A phenylalanine on a helix of the target, a GST N-terminal domain-containing protein from Gammaproteobacteria, offers its ring to a binder, with greasy neighbours beside it and lysines and arginines close by.

Target sequence: MITLFQYQPAFGLPNASPFCMKVEVFLKMANLDYKTKVINDPSKAPNGKLPYISDENETIADSAFILQHLTNKHKIDLNQNISDRDLAIADAVVRMLEEHYYWSLVYSRWIDERYWPATKKSFFAGLPLPLRFIIPSVARGKVKTQIFQQGTSRHNADKIYQLGIDDINTASSILADNDFIAGSEPCVHDAAIYAFLANALHPEPNTPLKEHIKHKPNLVEYCERMRTRYFS

Starting binder, a 79-residue minibinder: GIKFKSEEEKAFFKYQLRNLKENLREDYEDDMEELKEDLRDTIRNTGDKEKILKLISMIILVKAVYEFLVEIIDLLLKQ

Predicted structure:
Amino acid sequence: MITLFQYQPAFGLPNASPFCMKVEVFLKMANLDYKTKVINDPSKAPNGKLPYISDENETIADSAFILQHLTNKHKIDLNQNISDRDLAIADAVVRMLEEHYYWSLVYSRWIDERYWPATKKSFFAGLPLPLRFIIPSVARGKVKTQIFQQGTSRHNADKIYQLGIDDINTASSILADNDFIAGSEPCVHDAAIYAFLANALHPEPNTPLKEHIKHKPNLVEYCERMRTRYFS
Amino acid sequence: GIKFKSEEEKAFFKYQLRNLKENLREDYEDDMEELKEDLRDTIRNTGDKEKILKLISMIILVKAVYEFLVEIIDLLLKQ
Repeated sequence: MITLFQYQPAFGLPNASPFCMKVEVFLKMANLDYKTKVINDPSKAPNGKLPYISDENETIADSAFILQHLTNKHKIDLNQNISDRDLAIADAVVRMLEEHYYWSLVYSRWIDERYWPATKKSFFAGLPLPLRFIIPSVARGKVKTQIFQQGTSRHNADKIYQLGIDDINTASSILADNDFIAGSEPCVHDAAIYAFLANALHPEPNTPLKEHIKHKPNLVEYCERMRTRYFS
Repeated sequence: GIKFKSEEEKAFFKYQLRNLKENLREDYEDDMEELKEDLRDTIRNTGDKEKILKLISMIILVKAVYEFLVEIIDLLLKQ
């Protein structure tokens, strides 16, 4: 039995962490049976982060290693009839979203004052006072430190969103007229790409990232295609 | 006192404290306004005495905790 340990569902998404959602999308794409378990305090998780899985008696952390483990152990092949070049391009899009675009998404949720109230409500509403203003404030401070050390917060908000918008444009151009990132059939990389795009597009707050994706019809249709195929 | 390995470490610690103080103020003000609105609505719409006393007690607690945390942060910033 596979158990996916993740944050609680939020924003009308299976998970508001795109890395957690990536693993769940992969489990659906691979047609693997699984359970989910909500972890409210990730400090005791392996490496202090979510997601992680339990697969029988094995605990695997990090979304990339989780997908590698599941692929090898359960003999999953989601990349049939796709060229090495097209898989490499899709992988590059995943890396761009996970390592570059991600910080614009983090900024929009945690730092931007316009949208922080929605994030606080979605992630911390269950806390009793006075913890409800203390714990979110501490968590937000940790995120402020992370984005500052990474370097993205050195820019003003308009420039930060332009970085994310450029990444959305790149993803849109690579998707082009294809139904999935690498062609007419989904591949393993669609798990991450859908998770990251949906995490900006689906939540109610109309951030500059969401607004920009809404004006990319191929991305909107792609997200709906993935949602319908794997989550309806 | 607090010992720092460098002036850069000291400046970064104070940066983190100022961020925490700003975050606490913003979230406290939001939660306090929600409590006060709940209190006003309870008085206006139901007059539920037990809920009114509970909301007053919570307002007092939330304010006291916030003021204490800010005082501690301000003492640390003076180091």

That ring is Phe133, and both binder helices touch it. The binder's first helix also runs along the target's Ser137, Arg140 and Lys144 to Phe148. Every structure here, and every gain, loss or lack of change, is a computed estimate rather than a measurement.

## Variant 1: position 62

Asparagine in place of Val62 is predicted to be advantageous. On the binder's second helix, valine touches the target's Leu129 and Phe133; asparagine keeps only Phe133, while the binder's Asp27 gains a hydrogen bond to the target's Ser137 backbone. These shifts do not clearly explain why a polar residue helps here. The variant becomes the current lead.

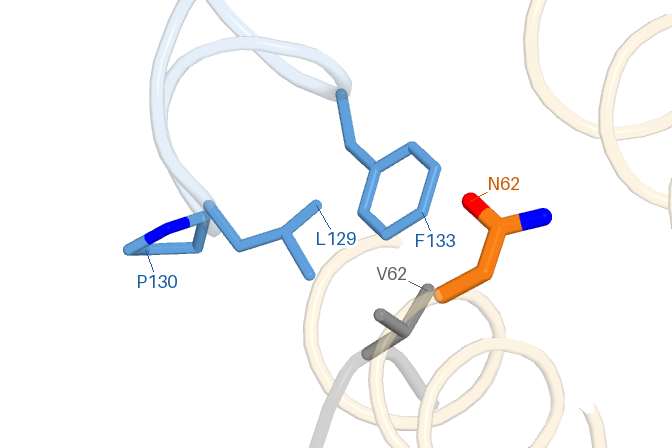
Asparagine in place of Val62 near Leu129, Pro130 and Phe133, with the old side chain gray, the new one orange and target residues blue. Each close-up shows one of several predicted models, with close polar atoms joined by dashes; the text counts only contacts that most of the models share.

## Variant 2: position 24

With threonine in place of Leu24, the design is predicted to bind far worse. Leucine, on the first helix, rests against the target's Ser137, and the variant has no reliable placement on the target. Threonine may be too short and polar to fill the space.

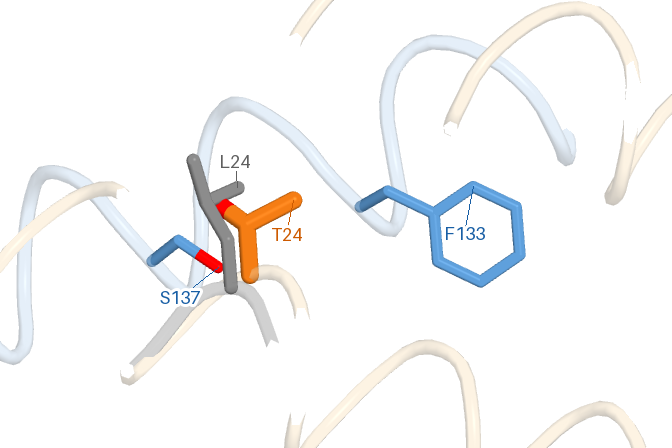
Threonine in place of Leu24, with target Phe133 and Ser137.

## Variant 3: positions 19 and 62

Lysine in place of Asn19, with valine in place of Asn62, is predicted to be severely damaging. No dependable bound structure emerges. Valine merely restores the starting residue, so suspicion falls on the lysine: Asn19 lies against the target's Lys144, which would probably repel another positive charge.

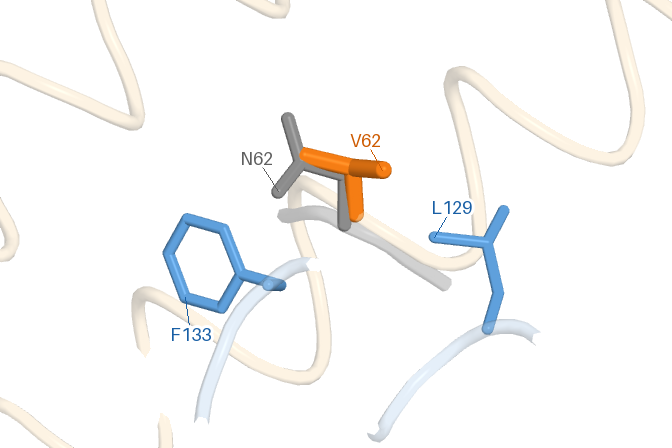
Valine in place of Asn62, with target Leu129 and Phe133.

## Variant 4: position 20

Methionine in place of Leu20 is predicted to weaken binding. Leucine sits against the target's Ser137 and Val138, whereas methionine holds no lasting contact. A branched, less flexible side chain seems to suit this spot.

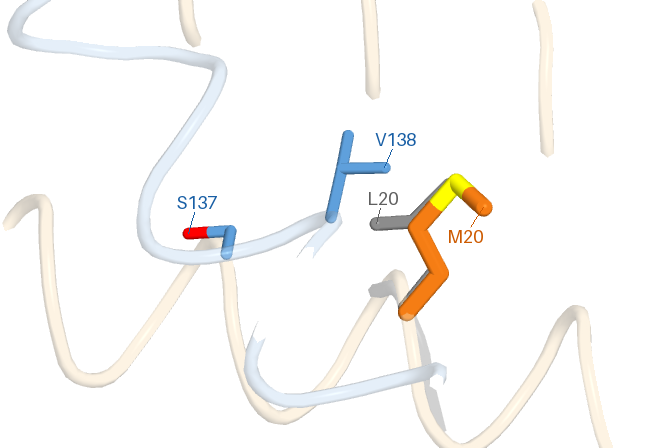
Methionine in place of Leu20, with target Ser137 and Val138.

## Variant 5: positions 12 and 31

Two swaps, methionine in place of Phe12 and glutamate in place of Asp31, give a design predicted to bind better. Position 12 moves from the target's Thr145 to Phe148 and Gln149. Position 31 gives up Lys120 and Phe133, and the longer acid lies against Leu129 and forms a salt bridge with Arg132. The binder's Leu24 also picks up Phe133 and Ile134. Either swap could be responsible, and both enter the current lead.

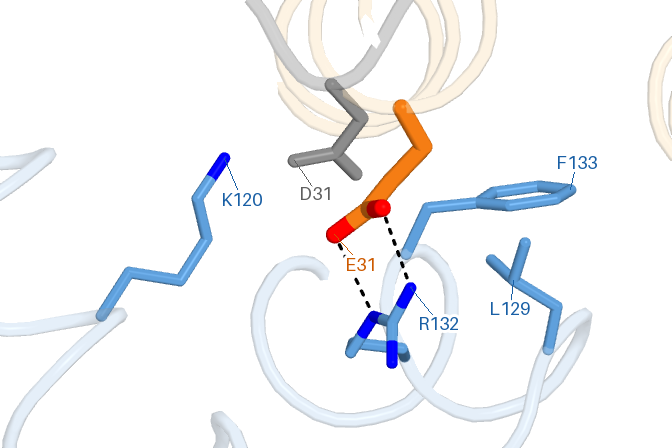
Glutamate in place of Asp31, with target Lys120, Leu129, Arg132 and Phe133.

## Variant 6: position 23

Aspartate in place of Asn23 is predicted to be highly damaging. Asparagine hydrogen-bonds to the target's Ser137 and Lys144 and touches Arg140; with aspartate, the complex cannot be modelled with confidence. An acid looks well matched to these basic residues, but it may crowd negative charge beside the binder's own Glu26 and Asp27.

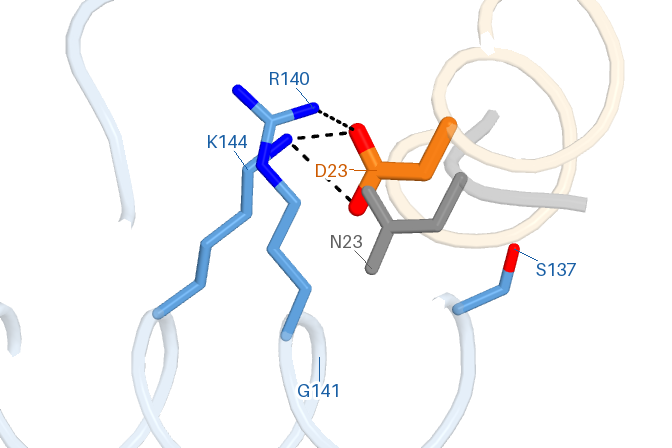
Aspartate in place of Asn23, with target Ser137, Arg140, Gly141 and Lys144.

## Variant 7: positions 24, 27 and 31

This variant has methionine in place of Leu24, glutamate in place of Asp27 and leucine in place of Glu31, and is predicted to bind much worse. Methionine keeps the target's Phe133 but loses Ile134. Glu27 retains the salt bridge to Lys120 but drops the hydrogen bonds to Ser137, and Leu31 cannot pair with Arg132. Any of these losses could matter.

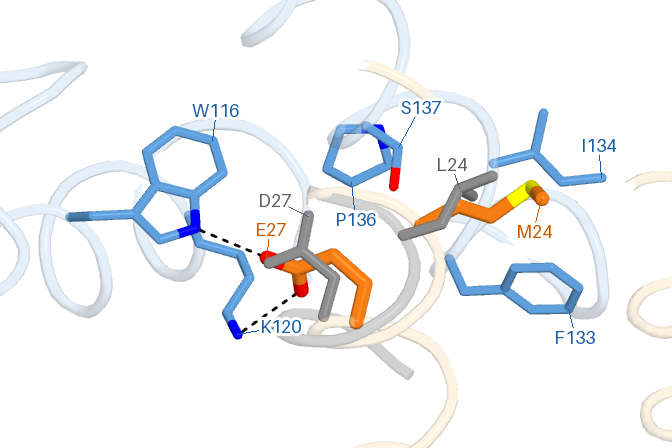
Glutamate in place of Asp27 and methionine in place of Leu24, with target Trp116, Lys120, Phe133, Ile134 and Ser137.

## Variant 8: positions 24, 31 and 65

Valine in place of Leu24, aspartate in place of Glu31 and aspartate in place of Val65 are together predicted to be very damaging. The binder finds no convincing position. Two swaps shorten side chains that reach the target's Ile134 and Arg132, and the third puts a charge where valine meets the nonpolar Pro130. Their effects cannot be separated.

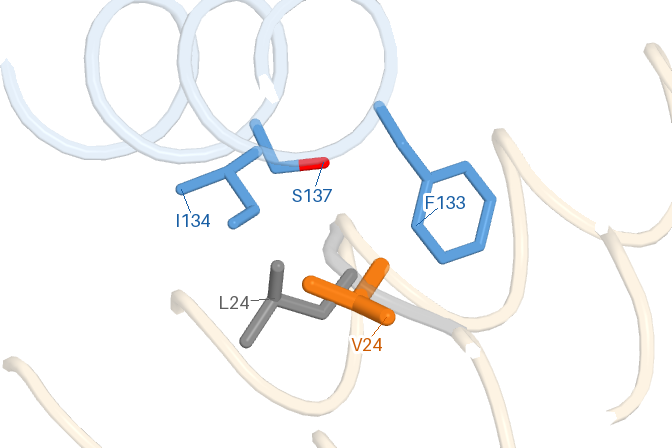
Valine in place of Leu24, with target Phe133, Ile134 and Ser137.

## Variant 9: positions 23, 27 and 70

With aspartate in place of Asn23, asparagine in place of Asp27 and isoleucine in place of Val70, the design is predicted to bind better. Asp23 forms salt bridges with the target's Arg140 and Lys144, and the binder's Glu26 releases Arg140. Asn27 trades the Lys120 salt bridge for a hydrogen bond and loses Trp116, but still bonds to Ser137. The binder's Gln16 gains a hydrogen bond to Thr145, while position 70 stays off the interface.

Since Asp23 alone was predicted to be damaging, its context evidently matters: removing the charge at 27 plausibly makes room for one at 23. All three swaps pass into the current lead.

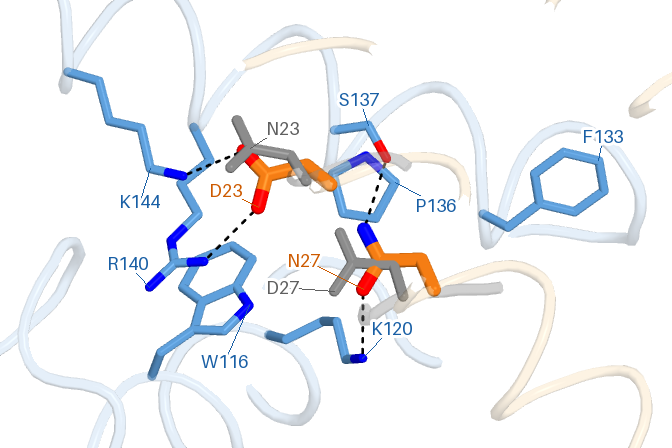
Asparagine in place of Asp27 and aspartate in place of Asn23, with target Trp116, Lys120, Phe133, Ser137, Arg140 and Lys144.

## Variant 10: position 23

Serine in place of Asp23 is predicted to be damaging. It keeps the contacts with the target's Ser137 but forfeits the salt bridges to Arg140 and Lys144, and the Gln16 hydrogen bond goes too. The binder's Glu26 regains Arg140, apparently without making up the loss.

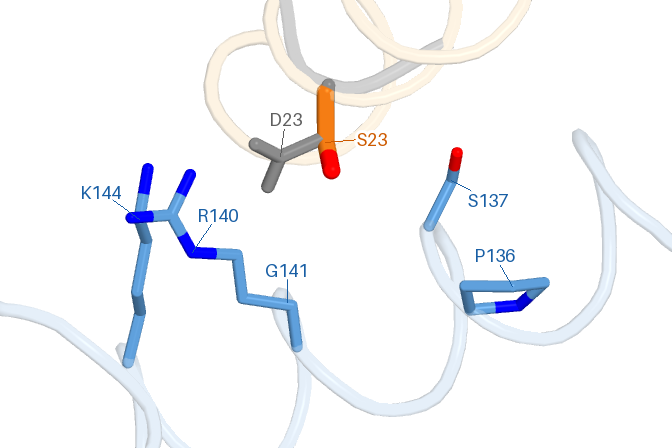
Serine in place of Asp23, with target Ser137, Arg140 and Lys144.

## Variant 11: positions 23 and 44

Worse binding is predicted for asparagine in place of Asp23 with glutamate in place of Arg44. Asparagine hydrogen-bonds to the target's Ser137 and Lys144 but cannot form salt bridges. Position 44 has no stable target contact in either form, so the lost charge at 23 is the likelier cause.

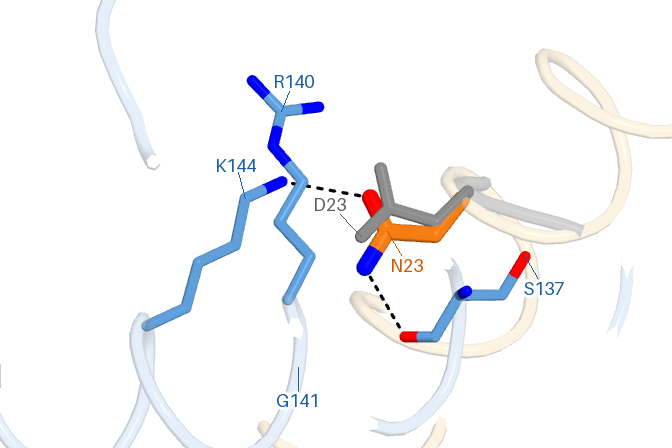
Asparagine in place of Asp23, with target Ser137, Arg140 and Lys144.

## Variant 12: position 24

Alanine in place of Leu24 is predicted to bind far worse. The backbone hydrogen bond to the target's Ser137 survives, but the packing against Phe133, Ile134 and Ser137 disappears. The binder's Asn27 and Tyr28 also stop pressing on Phe133, suggesting that leucine helps seat this whole stretch of helix.

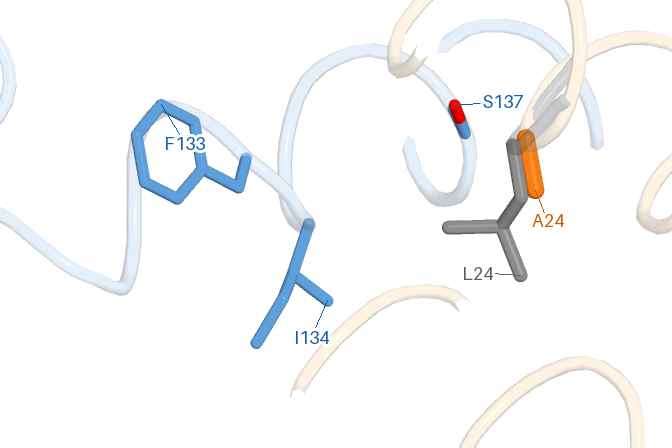
Alanine in place of Leu24, with target Phe133, Ile134 and Ser137.

## Variant 13: positions 12 and 23

Pairing arginine in place of Met12 with glutamate in place of Asp23 is predicted to be damaging. Glutamate preserves the salt bridges to the target's Arg140 and Lys144, but arginine loses Phe148, and the binder's Gln16 and Asn19 change their contacts. Either the lost nonpolar packing or the longer acid could be at fault.

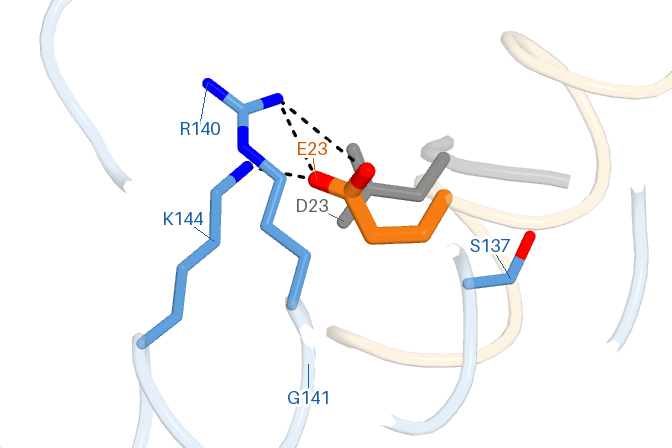
Glutamate in place of Asp23, with target Ser137, Arg140 and Lys144.

## Variant 14: positions 20, 23 and 31

Phenylalanine in place of Leu20, glutamate in place of Asp23 and glycine in place of Glu31 yield a design predicted to bind much worse. The first two largely keep their target partners. Glycine only grazes Leu129 and loses Arg132, which the binder's Glu34 takes over. Glycine may also loosen the helix, though no swap is tested alone.

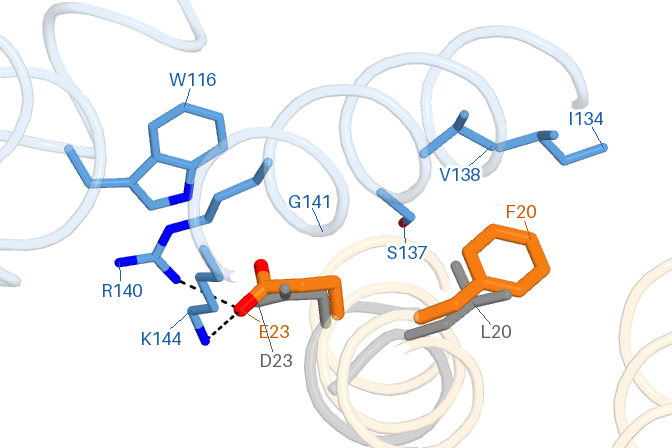
Glutamate in place of Asp23 and phenylalanine in place of Leu20, with target Ser137, Val138, Arg140 and Lys144.

## Variant 15: positions 20, 23 and 28

Asparagine in place of both Leu20 and Asp23, with methionine in place of Tyr28, is predicted to be strongly damaging. Asn20 scarcely meets the target's Ser137 and Val138, and Asn23 offers Arg140 and Lys144 hydrogen bonds instead of salt bridges. Met28, like tyrosine, touches Phe133. Poorer packing and lost charge probably add up.

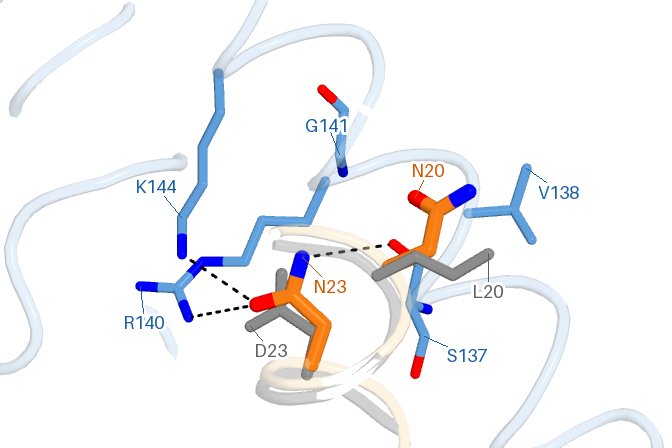
Asparagine in place of Asp23 and of Leu20, with target Ser137, Val138, Arg140 and Lys144.

## What the target asks of a binder

The best design is variant 9, which carries Met12, Asp23, Asn27, Glu31, Asn62 and Ile70. It is predicted to bind far better than the start, with a confidently modelled interface.

Final sequence: GIKFKSEEEKAMFKYQLRNLKEDLRENYEDEMEELKEDLRDTIRNTGDKEKILKLISMIILNKAVYEFLIEIIDLLLKQ

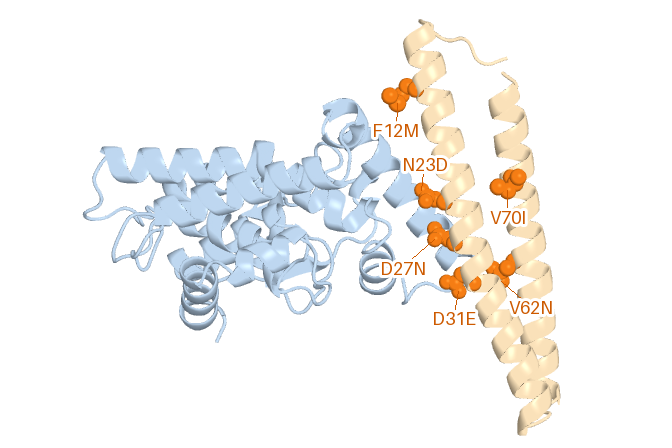
The final complex, with the target pale blue, the binder pale orange and side chains that differ from the start as orange spheres.

The predictions favor leucine at binder position 24, against the target's Phe133 and Ile134, and at 20, against Val138. The binder's Tyr28, Asn62 and Tyr66 surround Phe133, and its Met12 and Tyr15 cover Phe148. Among the polar positions, they favor aspartate at 23 for the target's Arg140 and Lys144, provided it comes with a neutral asparagine at 27, and glutamate at 31 for Arg132. The support for Met12, Asn27 and Glu31 comes only from combined swaps.

They disfavor small or polar residues at 24, replacing Leu20, a positive charge at 19 beside the target's Lys144, and aspartates at both 23 and 27. Even on this basic surface, where an acid sits appears to matter more than adding another.